# Nanobody substitutions against a Halomonas N-acetyltransferase, position by position

The target is [ribosomal protein bS18]-alanine N-acetyltransferase from Halomonas (possibly one domain of it), and the binder is a nanobody. Residue numbers count straight along each chain as shown, not by an antibody scheme.

Target sequence: MITELRDNDVSALEALEACALSGVSTALLREALEADTACVMGNWQENQLIGYALLARLPYDAELQAIGVRPEQRGQGVGDRLLKAVLAVAARWQSERVLLEVRESNAAAIRLYQGAGFQQDGFRRNYYPAADGGAGQESALLMSRSV

Starting binder sequence: QVQLVESGGGLVQAGGSLRLSCAASGRTSSIYAMGWFRQAQGKEREFVATILWGFGITYYTNSVKGRFTISRDDATNTVYLQMNSLKPEDTAIYYCAAIDPSYAYRIYDVDGYDYWGQGTQVTVSS

Predicted starting complex, target first:
Amino acid sequence: MITELRDNDVSALEALEACALSGVSTALLREALEADTACVMGNWQENQLIGYALLARLPYDAELQAIGVRPEQRGQGVGDRLLKAVLAVAARWQSERVLLEVRESNAAAIRLYQGAGFQQDGFRRNYYPAADGGAGQESALLMSRSV
Amino acid sequence: QVQLVESGGGLVQAGGSLRLSCAASGRTSSIYAMGWFRQAQGKEREFVATILWGFGITYYTNSVKGRFTISRDDATNTVYLQMNSLKPEDTAIYYCAAIDPSYAYRIYDVDGYDYWGQGTQVTVSS
């Protein structure tokens, strides 16, 4: 069951992110639950939060800032259901497009986004620090989809 | 660390034009967006315009739409604000600002910007 998460869901959301490791901080997640310009959608299974997606509202667009899914629930369509849910939120906001940035090495996420109709608009060289904390950097793909 | 240096402020007559520049230096490869805020005497700092660095998408506060244009130069990491049809109410200190990292942005909100310039005065005489 997909619901919009609220302030009293913060503990479940932080627990989920601790294992999903979607790349966003717990501080960002707390701010998002309180902000008028953000929406966090959660997928619940038997009273457990198994996935979430964070959508930020821009004046004419929306940005998907994170999708996180419990490791044992991956490959079960959770990410696809969450992505559809945030696209519906963007439509209610009357957003023209949904934007996102993703590590070029994140093949699973890129496949999920392409399957949902996102297309690549460009990339930024050396945008992310190296995932392992080393000295290197990693490029980002810039993707978008019309609403 | 990112440093932002504004230039181009000054005194101009109403109806005139002015172009502000803001050059970014330091660790600039992760800048998500750059933009402009302004603060009139006795007022809170307010959003003027911003440009998403990767996508090139621009946003404006309503009072400047059609008069101001934000643009960027990737080669010099510089953002510009072309201000046309200036009015006395545009008088303010104009601040350049940048968002880095991209995960924590709020483009209309002062608190969403990580780096700030020292400001440049724009005065529009009636």

Structures and outcomes here are all computed, not measured: each effect comes from comparing how favorably a structure prediction model rates one interface against another.

## CDR2, position 59

The first design carries Y59F. In the starting binder, Tyr59 packs against the target's Leu58, Pro59 and Tyr60, and it also hydrogen-bonds to the target's Asp61. Phe keeps the ring and drops the hydroxyl.

The predicted effect of Y59F on binding is negative, and strongly so. The starting binder remains the running best. The model no longer places residue 59 with any confidence, so there are no new contacts to read. The likely cost is the hydrogen bond to Asp61, which Phe has no hydroxyl to make.

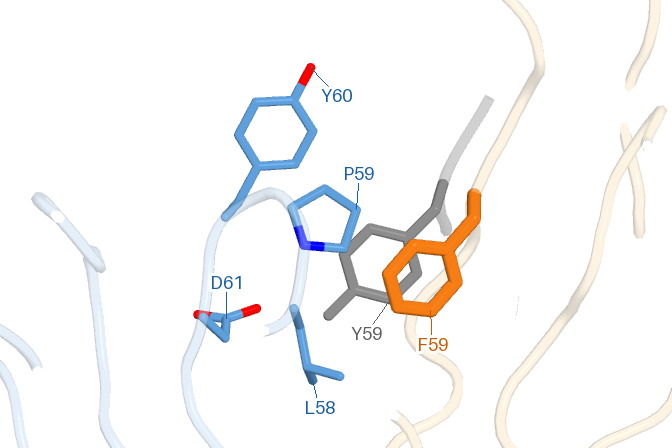
Close-up of Y59F with the old side chain in gray, the new one in orange, and the target's Leu58, Pro59, Tyr60 and Asp61 in blue. Throughout, dashed lines are the polar contacts of just the one model drawn; a bond that most other predictions lack is treated as absent in the text.

## CDR3, positions 106, 103 and 102

Next comes R106N. Arg106 sits in CDR3 and only grazes the target's Glu31, an acidic residue. Asn is shorter and carries no charge.

My guess, going by the prediction, is that R106N weakens binding, by a clear but not extreme margin. The running best is unchanged. Asn106 now brushes Thr37 instead of Glu31. A plausible reason is charge: Arg can complement a nearby Glu, and neutral Asn can't.

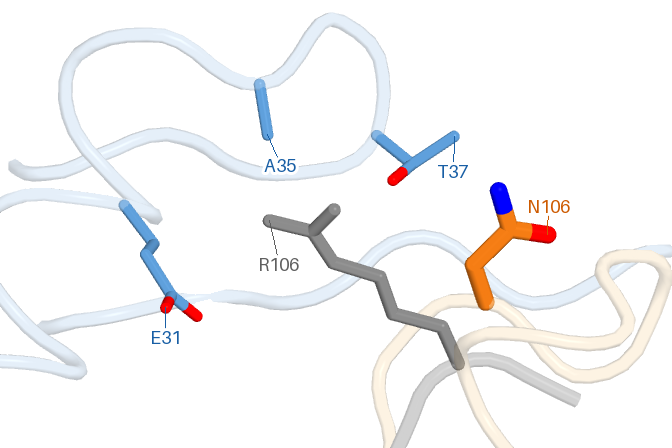
Close-up of R106N near the target's Glu31, Ala35 and Thr37.

The following design has Y103F. Tyr103 packs on the target's Val24 and Leu28, a greasy spot. Again the substitution removes just a hydroxyl.

What Y103F does to binding, as modelled, is leave it about as it is, so the running best stays put. Phe103 packs on Glu31 rather than on Val24 and Leu28. At this stage Tyr103 shows no hydrogen bond to the target, which probably explains why losing the hydroxyl costs so little.

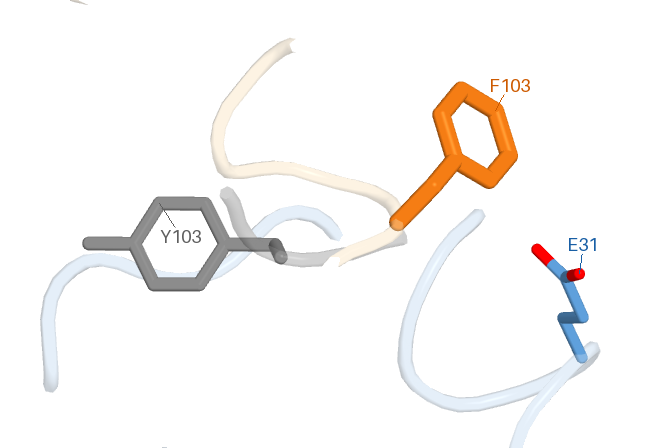
Close-up of Y103F, with the old binder laid onto the new pose and the target's Glu31 drawn.

One residue earlier in the loop is S102D. Ser102 barely meets the target, just brushing Gln65. Asp is larger and brings a negative charge.

Introducing S102D into the binder leaves its predicted affinity for the target roughly unchanged, and the design isn't carried forward. Asp102 does pack on Leu28, and the binder's Arg106 picks up a salt bridge with Glu31. Those look like gains, yet the prediction doesn't reward them. Perhaps a charged side chain against a greasy Leu offsets the benefit.

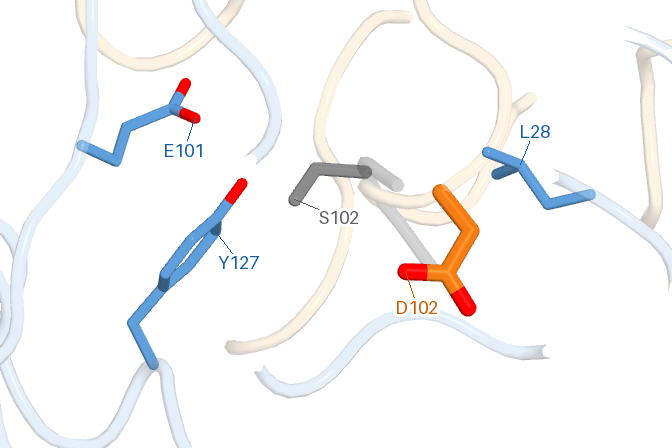
Close-up of S102D with the target's Leu28, Glu101 and Tyr127.

## The CDR2 tip, positions 54 and 55, and nearby loops

Now a pair, F55G/Y108G. Phe55 packs on four target residues: Leu99, Asp121, Leu142 and Met143. Tyr108, over in CDR3, packs on Pro59 of the target. Both substitutions strip an aromatic side chain down to nothing.

The predicted effect of F55G/Y108G on binding is negative, by a large margin, so the running best holds. Neither glycine is placed confidently. Losing two aromatic surfaces fits the result, but this design can't say how much each one matters.

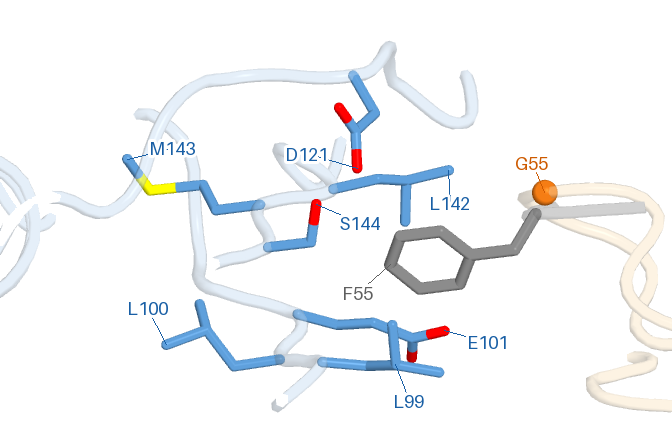
Close-up of F55G, the variant laid onto the earlier design's pose, with the target's Leu99, Leu100, Glu101, Asp121, Leu142, Met143 and Ser144.

F55N goes to position 55 alone. The residue being replaced is the same Phe, with the same four partners, and the newcomer is small and polar.

My guess from the model is that F55N weakens binding, and heavily. The running best doesn't move. Asn55 has no trustworthy position at the interface. Leu99, Leu142 and Met143 are hydrophobic, so a polar amide is probably a poor substitute for an aromatic ring there.

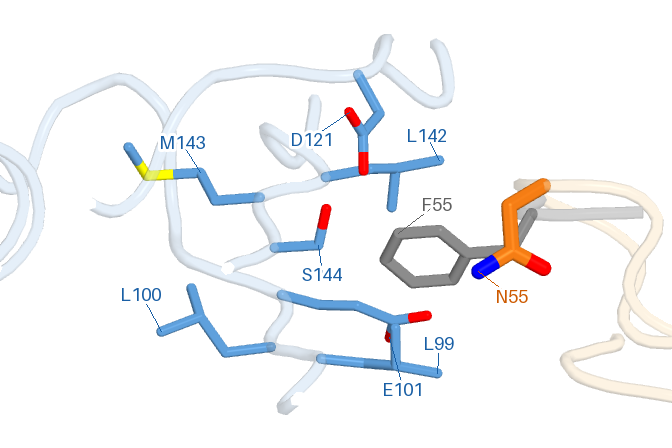
Close-up of F55N, the variant laid onto the earlier design's pose, with the target's Leu99, Leu100, Glu101, Asp121, Leu142, Met143 and Ser144.

The next design pairs I31L in CDR1 with G54Q in CDR2. Ile31 hydrogen-bonds to the target's Arg124 through its backbone, not its side chain. Gly54 lightly touches Arg124 and Leu142.

What I31L/G54Q does to binding is weaken it, severely, according to the prediction. The running best stays. Neither new residue is confidently placed. I31L is a mild swap and G54Q a much bulkier one, but the two were made together and the contacts don't show which is to blame.

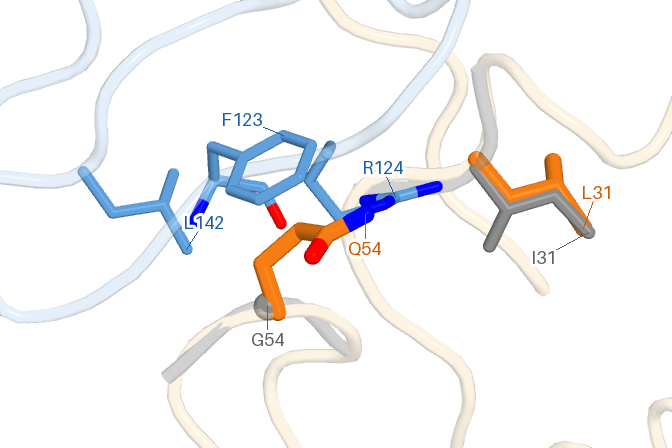
Close-up of I31L/G54Q, the variant laid onto the earlier design's pose, with the target's Phe123, Arg124 and Leu142.

Back at position 55, F55T replaces the Phe that covers Leu99, Asp121, Leu142 and Met143 with a small side chain that has both a methyl and a hydroxyl.

Introducing F55T into the binder sharply decreases its predicted affinity for the target, and the running best is kept. Thr55 gets no dependable placement either. Size is the simplest inference: Thr is far too small to cover what Phe covers.

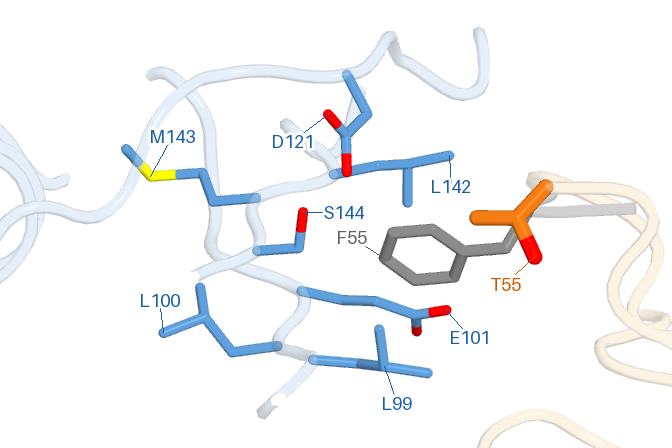
Close-up of F55T, the variant laid onto the earlier design's pose, with the target's Leu99, Leu100, Glu101, Asp121, Leu142, Met143 and Ser144.

## CDR3 again, with one more change in CDR2

S102H revisits the Ser that only skims Gln65 on the target. This time the replacement is a ring that can hydrogen-bond.

The predicted effect of S102H on binding is neutral, near enough, so nothing is carried forward. Residue 102 now hydrogen-bonds to Gln65, but through its backbone. The imidazole itself adds no listed contact, which may be why the swap makes so little difference.

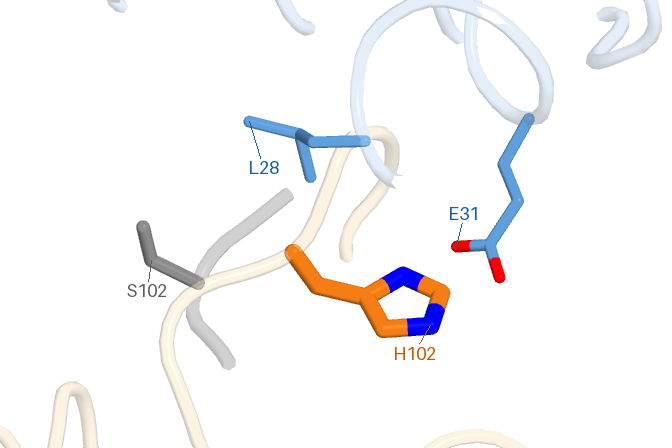
Close-up of S102H, the old binder laid onto the new pose, with the target's Leu28 and Glu31.

G54Y/Y103L is another pair. Gly54 just touches Arg124 and Leu142; Tyr103 packs on Val24 and Leu28. One position gains an aromatic ring and the other loses one.

My guess, again from the computed result, is that G54Y/Y103L weakens binding, plainly though not drastically. The running best stands. Neither residue has a confident position. Bulk at 54 or the missing ring at 103 could each be responsible, and this pair doesn't separate them.

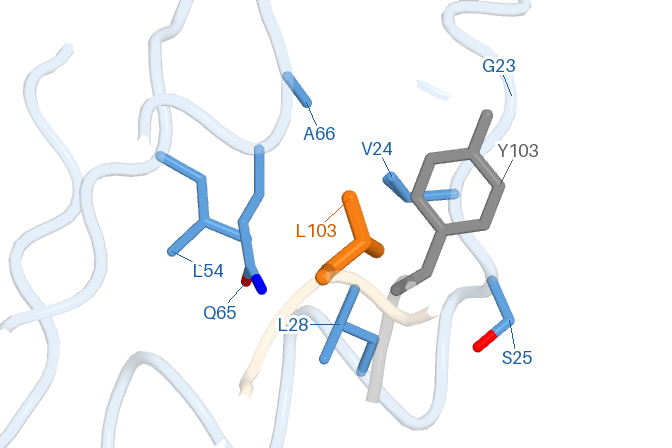
Close-up of Y103L, the variant laid onto the earlier design's pose, with the target's Gly23, Val24, Ser25, Leu28, Leu54, Gln65 and Ala66.

Y105N/I107S works further along CDR3. Tyr105 packs on the target's Leu58, and Ile107 packs on Leu58 and Pro59. Both replacements are small and polar.

What Y105N/I107S does to binding is weaken it, in the model's view, by a clear margin. The running best remains the starting binder. Asn105 grazes Thr37, Ala38, Ala56 and Gln65, and Ser107 merely touches Thr37. The binder's Tyr108 does move onto Leu58, apparently without making up the difference. Swapping two hydrophobic contacts for polar near-misses is a reasonable explanation, with the share of each unknown.

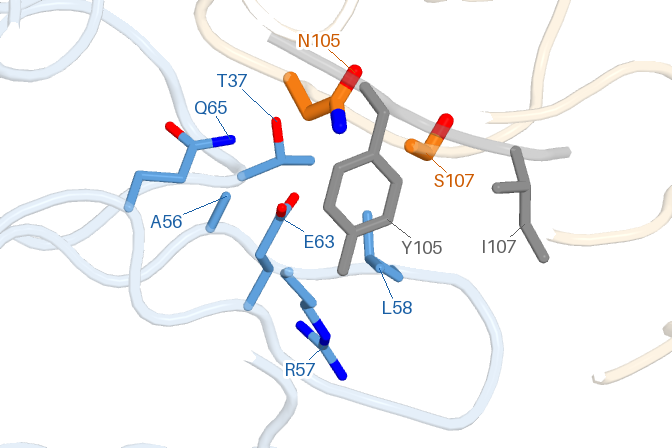
Close-up of Y105N/I107S, the old binder laid onto the new pose, with the target's Thr37, Ala56, Arg57, Leu58, Glu63 and Gln65.

## CDR2 position 53 with CDR3 position 101

W53L/P101R joins two loops. Trp53 packs on the target's Arg124. Pro101 has no steady contact with the target at all.

Introducing W53L/P101R into the binder increases its predicted affinity for the target. This design becomes the running best. Leu53 only skims Arg124, while Arg101 packs on Tyr127. The new Arg contact is the visible gain, and a long cationic side chain can suit an aromatic neighbor, but the substitutions weren't tested apart, so the credit stays shared.

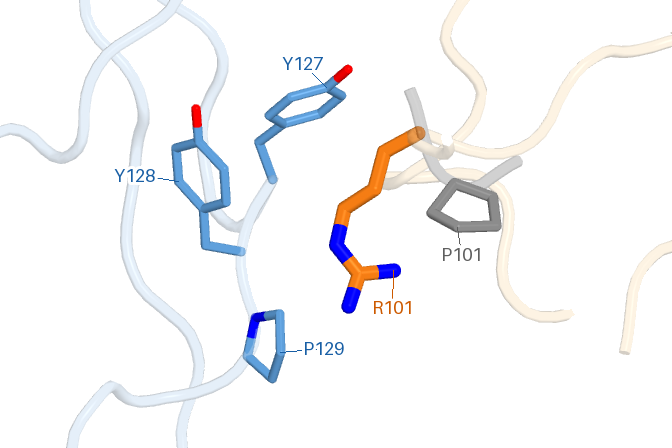
Close-up of P101R with the target's Tyr127, Tyr128 and Pro129.

## CDR3, position 105

Y105F is made on that new background, where Tyr105 packs on the target's Ala35 and Ala56. The ring stays and the hydroxyl goes.

The predicted effect of Y105F on binding is positive, by a clear margin, and it is carried forward as the running best. Phe105 packs on Leu28, Ala32, Ala35, Thr37, Ala38 and Ala56, and its backbone hydrogen-bonds to Thr37. Elsewhere, the binder's Tyr59 regains packing on Leu58. The surroundings are mostly small and nonpolar, so a ring without a polar group likely fits them better.

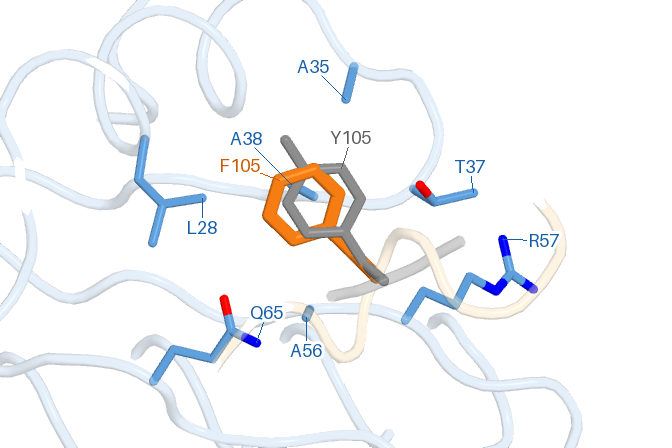
Close-up of Y105F with the target's Leu28, Ala35, Thr37, Ala38, Ala56, Arg57 and Gln65.

## CDR1, positions 29 and 32

S29Q/Y32L changes two CDR1 residues. Ser29 hydrogen-bonds to Arg124 through its own backbone and to the backbone of Asn126 through its side chain, and packs on Asn126. Tyr32 hydrogen-bonds to Glu63 and packs on Glu63 and Glu101.

My guess, following the model, is that S29Q/Y32L weakens binding by a wide margin. The running best is still the Y105F design. Gln29 only brushes Asn126, Tyr127 and Gln137, and Leu32 finds no steady partner. Tyr59's packing on Leu58 and Arg106's salt bridge with Glu31 disappear too. Leu can't hydrogen-bond to Glu63, which probably hurts, though the pair leaves the blame undivided.

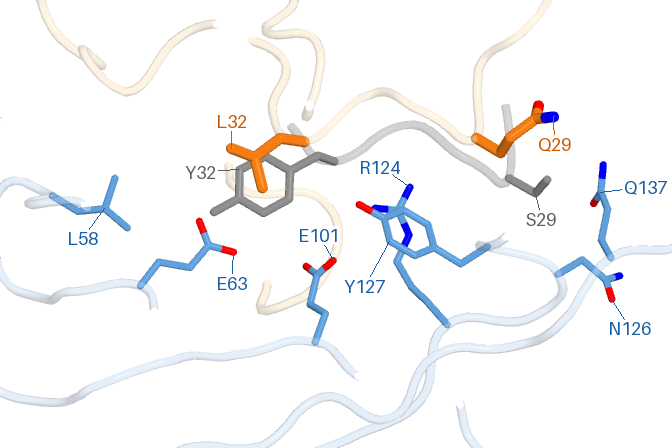
Close-up of S29Q/Y32L with the target's Leu58, Glu63, Glu101, Arg124, Asn126, Tyr127 and Gln137.

## CDR2 once more, positions 59 and 55

Y59V returns to position 59. In the running best, Tyr59 packs on the target's Leu58 and Pro59, and its earlier hydrogen bond to Asp61 is no longer present. Val is smaller and entirely nonpolar.

What Y59V does to binding is strengthen it, by a large predicted margin, and it becomes the running best. Val59 packs on Pro59. Around it, Leu52 reaches Leu58, Phe55 adds Ser144, and Tyr103 hydrogen-bonds to the backbone of Gly23. Some contacts go: Tyr32 on Glu101, and Phe105's packing on Leu28 and backbone bond to Thr37. The smaller side chain may let neighbors settle closer, but the contacts don't fully explain so large a gain.

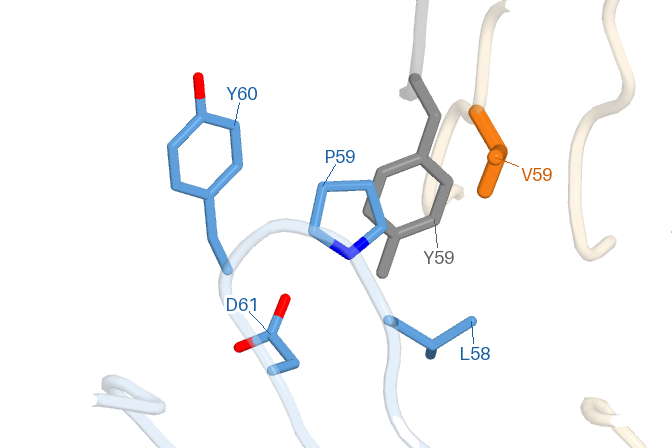
Close-up of Y59V with the target's Leu58, Pro59, Tyr60 and Asp61.

F55G is tried on this background, by itself. Phe55 now packs on Leu99, Asp121, Leu142, Met143 and Ser144.

Introducing F55G into the binder greatly decreases its predicted affinity for the target, so the Y59V design is kept. Gly55 just touches Leu142. With no side chain, it presumably leaves that hydrophobic surface uncovered.

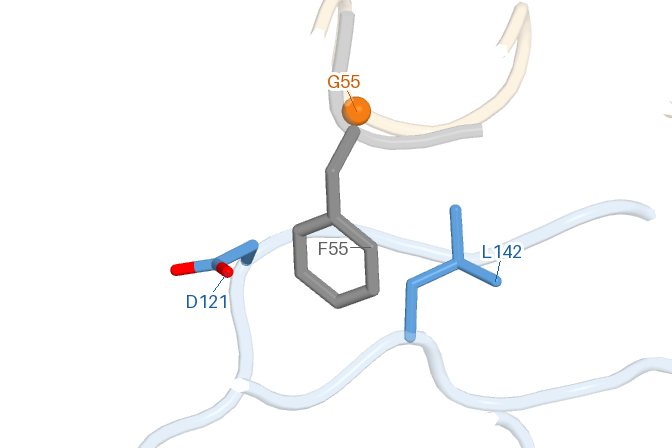
Close-up of F55G, the old binder laid onto the new pose, with the target's Asp121 and Leu142.

## The whole interface

The overall best is therefore the Y59V design, which combines W53L, P101R, Y105F and Y59V and is predicted to bind far better than the starting binder.

Final binder sequence: QVQLVESGGGLVQAGGSLRLSCAASGRTSSIYAMGWFRQAQGKEREFVATILLGFGITVYTNSVKGRFTISRDDATNTVYLQMNSLKPEDTAIYYCAAIDRSYAFRIYDVDGYDYWGQGTQVTVSS

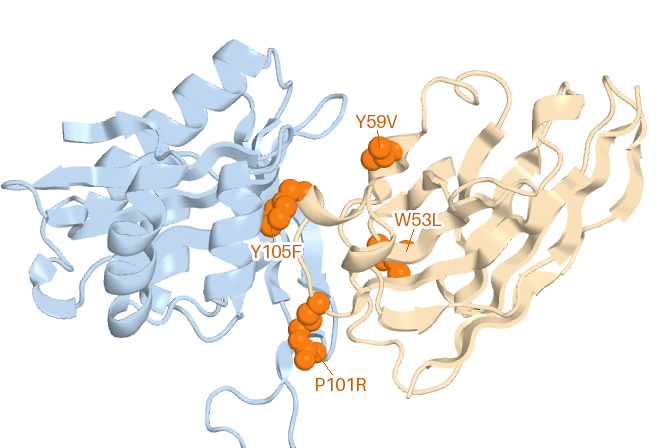
The whole final complex, target in pale blue and binder in pale orange, with the side chains that differ from the start shown as orange spheres.

## What this target wants from a binder

The predictions favor a large aromatic at position 55, over Leu99, Leu142 and Met143. Gly, Asn and Thr each fail there alone, so avoid small or polar side chains.

Position 105 favors Phe among the target's small nonpolar residues; the polar Asn did poorly, though alongside I107S. At 59, Val is favored in the final background. Phe failed in the starting one, so the lesson depends on context, not simply on being nonpolar.

Position 106 favors Arg, which forms a salt bridge with Glu31 in the final model. Arg at 101 looks useful near Tyr127, Tyr128 and Pro129, but it arrived with W53L. Tyr103 is worth keeping for its later bond to Gly23, even though Phe matched it early on. Position 102 tolerates change without rewarding it.

In CDR1, keeping Ser29, Ile31 and Tyr32 is the cautious choice, as is Gly at 54; the evidence for all four comes from paired substitutions.